# Editing a minibinder against a HicB family protein

The target is a HicB family protein from Synergistota.

Target sequence: MEKEYVYPAVLAFGYDEGRLWAANFVGLSGCWVEGEDREDVIKRAPEVLKEYLKCCIEAEWPIPGPPKADDLEAADVGEVIIVKCRI

Starting binder: GRLTFLEVMLALQALAQARRGERRLTRSQERRIRRHVRNPDRVIEALDRLERAEQALLAAGESGDAEAVREAYRALRRTQQEVEEEILRQ

Here is the predicted structure of the unmutated complex.
Amino acid sequence: MEKEYVYPAVLAFGYDEGRLWAANFVGLSGCWVEGEDREDVIKRAPEVLKEYLKCCIEAEWPIPGPPKADDLEAADVGEVIIVKCRI
Amino acid sequence: GRLTFLEVMLALQALAQARRGERRLTRSQERRIRRHVRNPDRVIEALDRLERAEQALLAAGESGDAEAVREAYRALRRTQQEVEEEILRQ
């Protein structure tokens, strides 16, 4: 039985040494995706989220619930995108 | 078999949280970490810095100080790189 997972991520540009876009799944510590192209990062984010969650499931690590997108938007640290995957 | 990069990171994040009393690990999880991770303390220290950098970014955003946000974001990216480097040493 498949389940859909929906997590917000903060999308921002401006990396120290490189000029990279990154989507950071704040709340899923260690889950991020980066790249030189904004649209490519957005396109790859669901696959990165899926891999992260699959590892949690297979290793039986607890999966944190998604933070509220409103809380991330209020922090104004970057564009909030909603990322979905099915497992 | 050897744990993947992501499996190592997630396991050590859980261990770091357990050492702070924020969660518990099963005996099986503890044994898996001990068998497959050579220098967990270095990775755990890097992961603790990553977690703090994530929290600092949110706090900087709440302050409304744009320079604070930029600095916190740079620190987050640096700690992400440090975690990758430490895990790859395993």
């Amino acid at each position: 039985m498949e389940k859909e997972y929906v997590y917000p991520a903060v999308l921002a540009f401006g990396y120290d040494e490189g000029r990279l876009w990154a989507a950071n799944f704040v709340g899923l510590s260690g889950c991020w995706v980066e790249g030189e192209d904004r649209e490519d990062v957005i396109k790859r984010a669901p696959e990165v989220l899926k891999e992260y969650l699959k590892c949690c499931i297979e290793a039986e690590w607890p999966i944190p619930g998604p933070p509220k997108a409103d809380d991330l938007e209020a922090a104004d640290v970057g564009e909030v995108i909603i990322v979905k995957c099915r497992i | 078999g050897r744990l993947t990069f992501l499996e190592v990171m997630l396991a050590l994040q859980a261990l770091a949280q357990a050492r702070r009393g924020e969660r518990r690990l099963t005996r099986s999880q503890e044994r898996r970490i001990r068998r497959h991770v050579r220098n967990p303390d270095r990775v755990i220290e890097a992961l603790d810095r990553l977690e703090r950098a994530e929290q600092a970014l949110l706090a900087a955003g709440e302050s409304g100080d744009a320079e604070a946000v930029r600095e916190a974001y740079r620190a987050l990216r640096r700690t992400q790189q440090e975690v990758e480097e430490e895990i790859l040493r395993q």

Every structure and outcome here is a prediction, with no affinity measurement behind it.

## Helix 4 and the outlying contacts

Problem: What does E67R/Q80A do to the starting binder?

Solution: The modelled interaction gets weaker. In helix 4, binder E67 has no steady contact, while Q80 hydrogen-bonds to target N24 and rests against W32. Alanine cannot make that bond, a plausible cost, but the edits are not separated and the mutant's placement is uncertain.

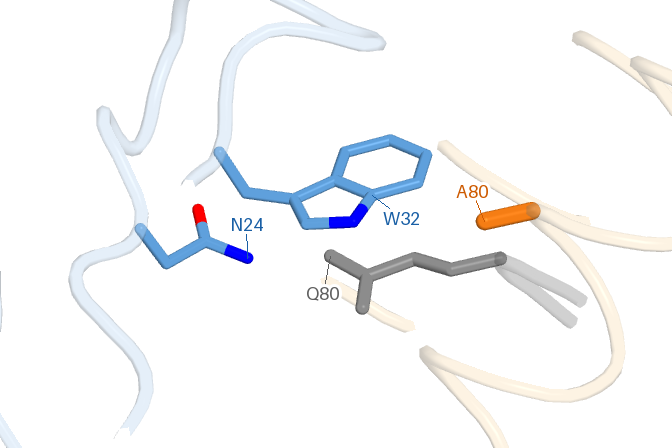
Q80A beside target N24 and W32, with the old side chain gray, the new one orange and target residues blue. Here and below, any dashes link polar atoms that lie close in one sampled model; only those that persist from model to model count as bonds in the text.

Problem: How does Q29V/R77N fare?

Solution: It is disfavored by the calculation and has no reliable pose. Binder Q29, in helix 2, touches target W61, and R77, in helix 4, forms a salt bridge with target E34. Valine shortens one side chain and asparagine removes the other's charge; either could matter.

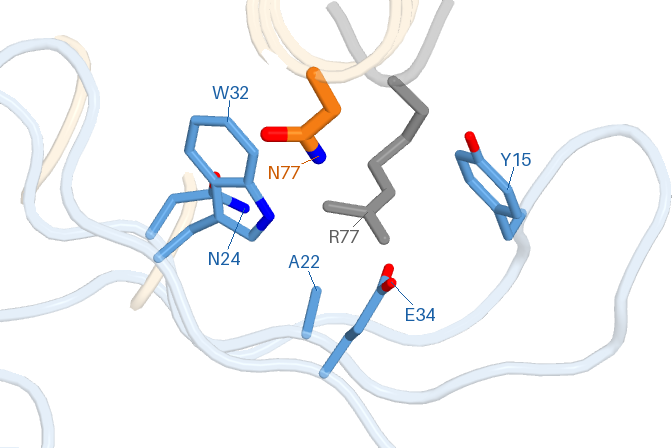
R77N, overlaid on the earlier pose, near target N24, W32 and E34.

Problem: What about L76E/E84I, both in helix 4?

Solution: The result is a predicted loss. Binder L76 only grazes target N24, and E84 has no stable partner. With no dependable pose for the mutant, the contacts leave this unexplained.

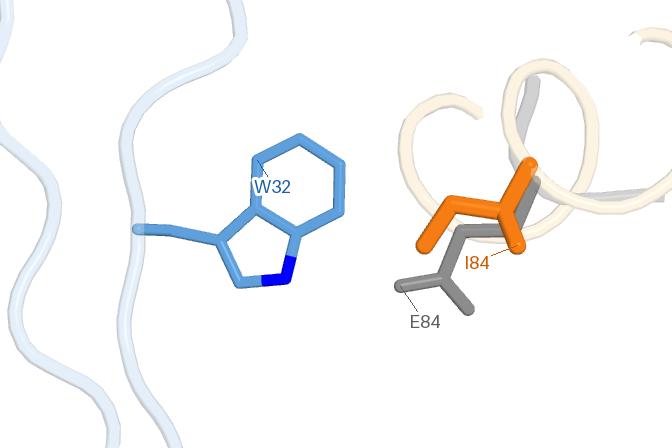
E84I, overlaid on the earlier pose, beside target W32.

Problem: Does L3I, in helix 1, change anything?

Solution: The prediction is essentially unchanged. Isoleucine reaches target E51 where leucine had no steady contact, but this brings no evident benefit. The starting binder remains the running best.

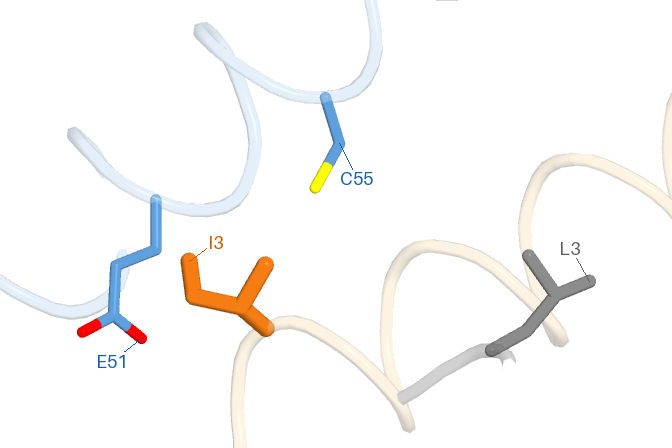
L3I near target E51 and C55, with the old binder overlaid on the new pose.

Problem: What happens with R23F/L58A?

Solution: The modelled interaction weakens. Binder loop residue R23 brushes target W61 and P62, while L58, in helix 3, sits against target V26. Alanine may give up that hydrophobic contact, though an uncertain pose and paired edits leave the cause open.

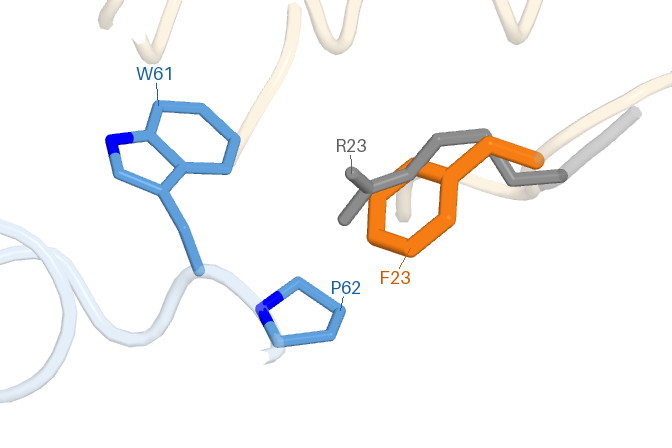
R23F, overlaid on the earlier pose, near target W61 and P62.

Problem: How does helix 4 respond to R77A/Q80G?

Solution: The calculation disfavors it, and cannot place it confidently. The edits remove the groups that pair with target E34 and hydrogen-bond to target N24. Glycine also tends to destabilize helices, another possible cost.

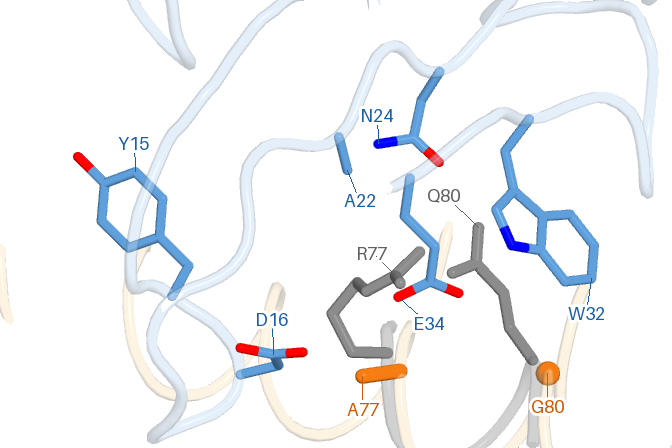
R77A/Q80G facing target N24, W32 and E34.

## Helix 3 and the polar contacts

Problem: What comes of G61M, in helix 3?

Solution: The modelled interaction gets much stronger. Binder G61 scarcely reaches target A75, whereas methionine packs against both L72 and A75. Its flexible, nonpolar side chain probably covers a hydrophobic patch that glycine leaves open. Binder R70 also picks up a contact with target Y15. This mutant becomes the running best.

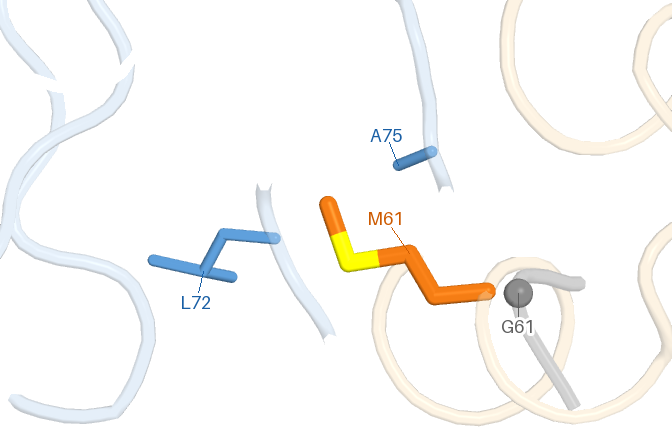
G61M beside target L72 and A75, with the old binder overlaid on the new pose.

Problem: With M61 in place, what does Q80F do?

Solution: It brings a large predicted loss, with no trustworthy pose. Phenylalanine might seem a natural partner for target W32, but it cannot replace glutamine's hydrogen bond to target N24. This single edit suggests that the site needs an amide's polarity, its slimmer shape, or both.

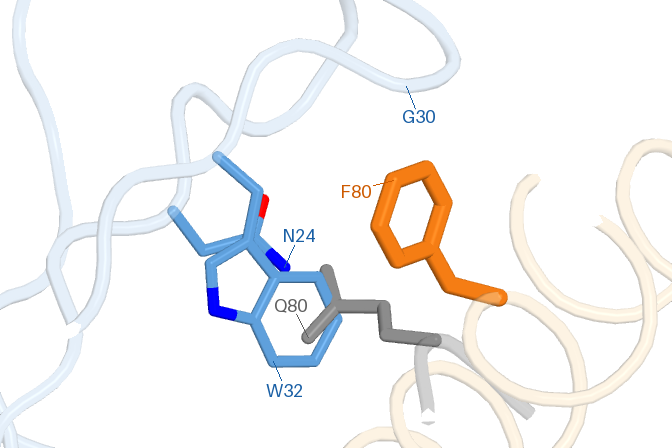
Q80F among target N24, G30 and W32.

Problem: And E54F/Q80R?

Solution: The calculation strongly disfavors the pair. Binder E54, in helix 3, hydrogen-bonds to target S29 and the backbone of G30, which a phenylalanine side chain cannot do. Arginine can donate hydrogen bonds, but is longer than Q80 and charged. The pose is unreliable, and either edit could be responsible.

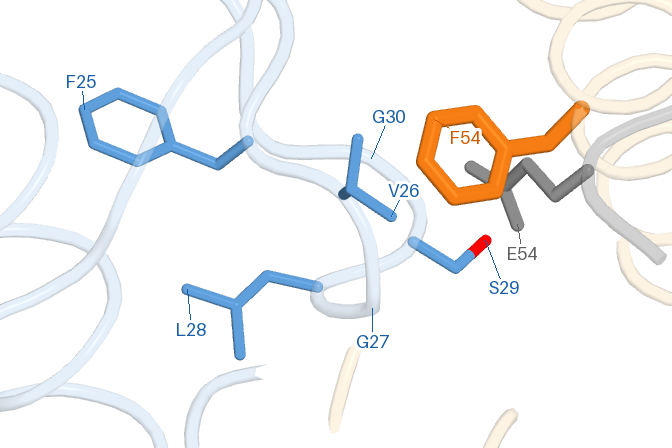
E54F beside the target stretch from F25 to G30.

Problem: What is the effect of Y73T/E84D, in helix 4?

Solution: The modelled interaction becomes much weaker. Binder Y73 lies against target A12, Y15 and V77 and hydrogen-bonds to N24. Binder E84 touches target W32, close to the like-charged E34. Both replacements are shorter and may fall out of reach, but no confident pose confirms this.

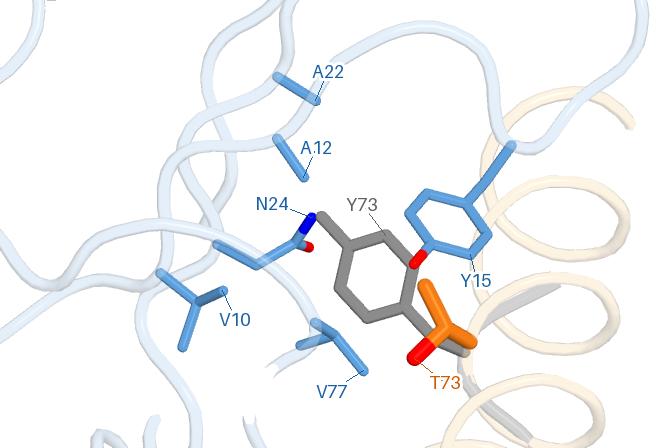
Y73T, overlaid on the earlier pose, among target A12, Y15, N24 and V77.

Problem: Where does Q13I/Q80R lead?

Solution: To a large predicted loss and an uncertain placement. Isoleucine cannot keep the hydrogen bond from binder Q13, in helix 1, to target S29. Arginine again displaces the glutamine facing target N24 and W32. Every mutant lacking Q80 has fared worse, which casts suspicion on Q80R without isolating it.

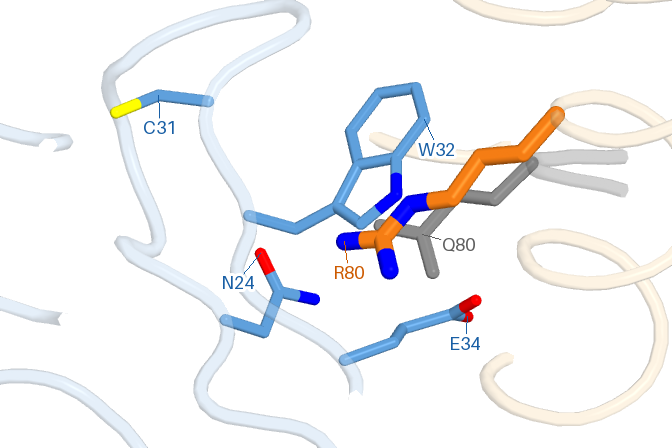
Q80R near target N24, W32 and E34.

## Helix 1 and the target's helical face

Problem: What does L3I/L10F do in helix 1?

Solution: The calculation favors it. Binder L10 touches target Y52, C55 and W61; F10 keeps these and adds C56, while position 3 has no steady contact before or after. Since L3I alone was neutral earlier, the likelier cause is the broader ring fitting this aromatic, sulfur-rich patch.

Elsewhere, binder V83 gains contact with target W32 as binder E84 loses it, and binder R70 slips from target Y15. Both edits join M61 in the running best.

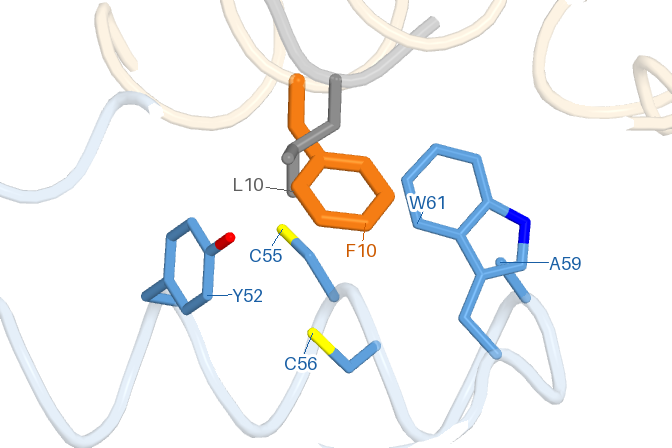
L10F against target Y52, C55, C56 and W61.

Problem: How does L6W/R70H compare?

Solution: The modelled interaction gets weaker. Binder L6 contacts target E51 and Y52, and tryptophan adds G30, C31 and V48. In helix 4, binder R70 barely meets target Y15, whereas histidine hydrogen-bonds to Y15 and the D76 backbone and touches V77. These richer contacts do not explain the loss, a reminder that touching more of the target need not improve a design.

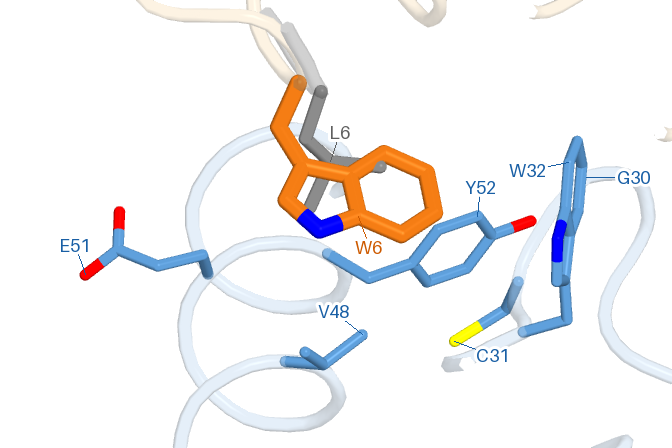
L6W near target G30, C31, V48, E51 and Y52.

## Along helices 3 and 4

Problem: What follows from V43N/I44A, in helix 3?

Solution: A predicted gain. Neither position steadily touches the target, before or after. Elsewhere, binder R2 gains hydrogen bonds to the backbone of target G30 and W32 and packs against W32. Binder M9 loses contact with that tryptophan, and Q13 loses its bonds to target S29. The effect is presumably indirect and cannot be assigned to either edit. Both are carried into the running best.

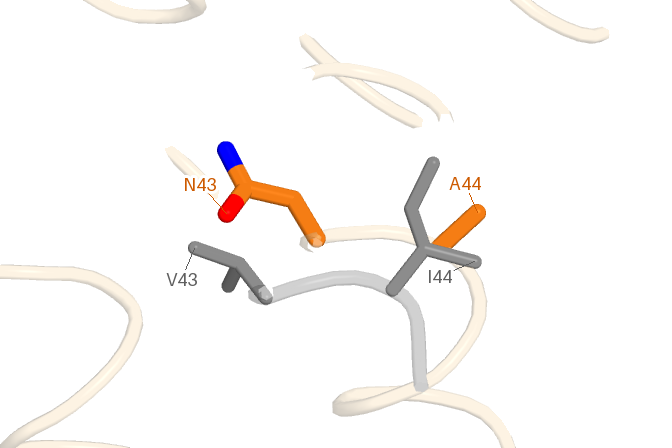
V43N/I44A, with no target residue close enough to be drawn.

Problem: What if M61G restores the original glycine?

Solution: The modelled interaction gets far weaker. Methionine's packing against target L72 and A75 disappears, and glycine makes no steady contact. This mirrors G61M, supporting the inference that covering this patch matters even after the other edits.

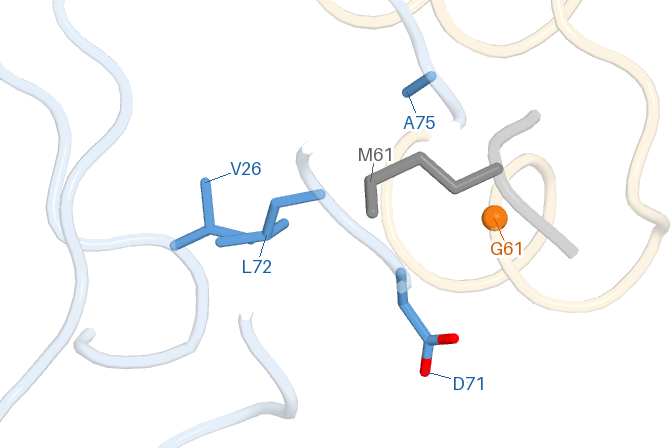
M61G near target V26, D71, L72 and A75.

Problem: What does Y73N do on its own?

Solution: It is heavily disfavored by the calculation. Binder Y73 packs against target A12, Y15, N24 and V77 and hydrogen-bonds to N24; asparagine keeps only V77. Binder R74 also loses target Y15, although Q81 gains a hydrogen bond to target E34. As with threonine earlier, a small polar side chain seems unable to span the surface that tyrosine covers.

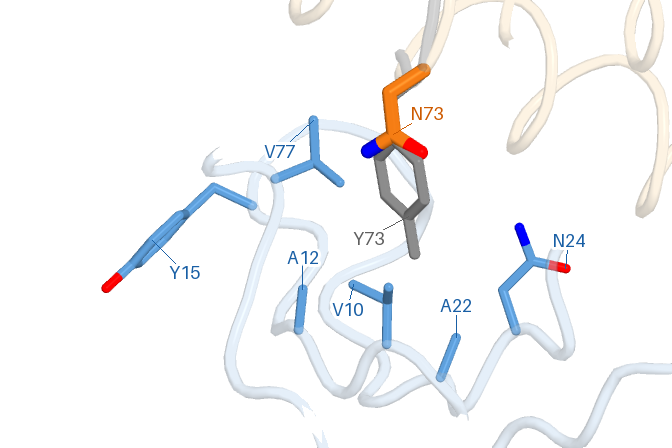
Y73N among target A12, Y15, N24 and V77.

## What this target wants

The best design overall carries L3I/L10F/V43N/I44A/G61M. It has a confidently modelled interface and is strongly favored over the start.

Its sequence: GRITFLEVMFALQALAQARRGERRLTRSQERRIRRHVRNPDRNAEALDRLERAEQALLAAMESGDAEAVREAYRALRRTQQEVEEEILRQ

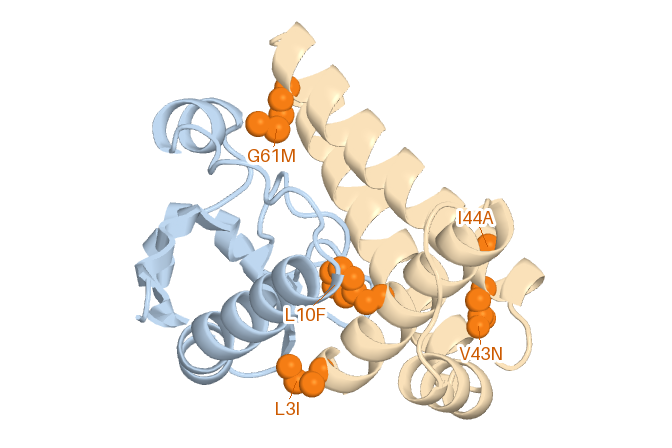
The final complex, with the target pale blue, the binder pale orange and the side chains that differ from the start as orange spheres.

The predictions most clearly favor three binder residues, each tested alone: a long, nonpolar M61 against target L72 and A75; Y73, whose ring and hydroxyl span target A12, Y15, N24 and V77; and Q80, whose amide bonds to target N24 beside W32.

Evidence from paired edits also favors an aromatic F10 against target Y52, C55, C56 and W61. It supports keeping L6 beside target E51 and Y52, a hydrogen-bonding E54 at target S29 and G30, and a positive R77, which finally pairs with target D16 and E34. Binder N43 and A44 are favored together despite making no steady contact.

The calculations argue against glycine at binder position 61, small side chains at 73 and replacing Q80. Added bulk appears useful only at particular sites, and extra contacts alone do not ensure a predicted gain.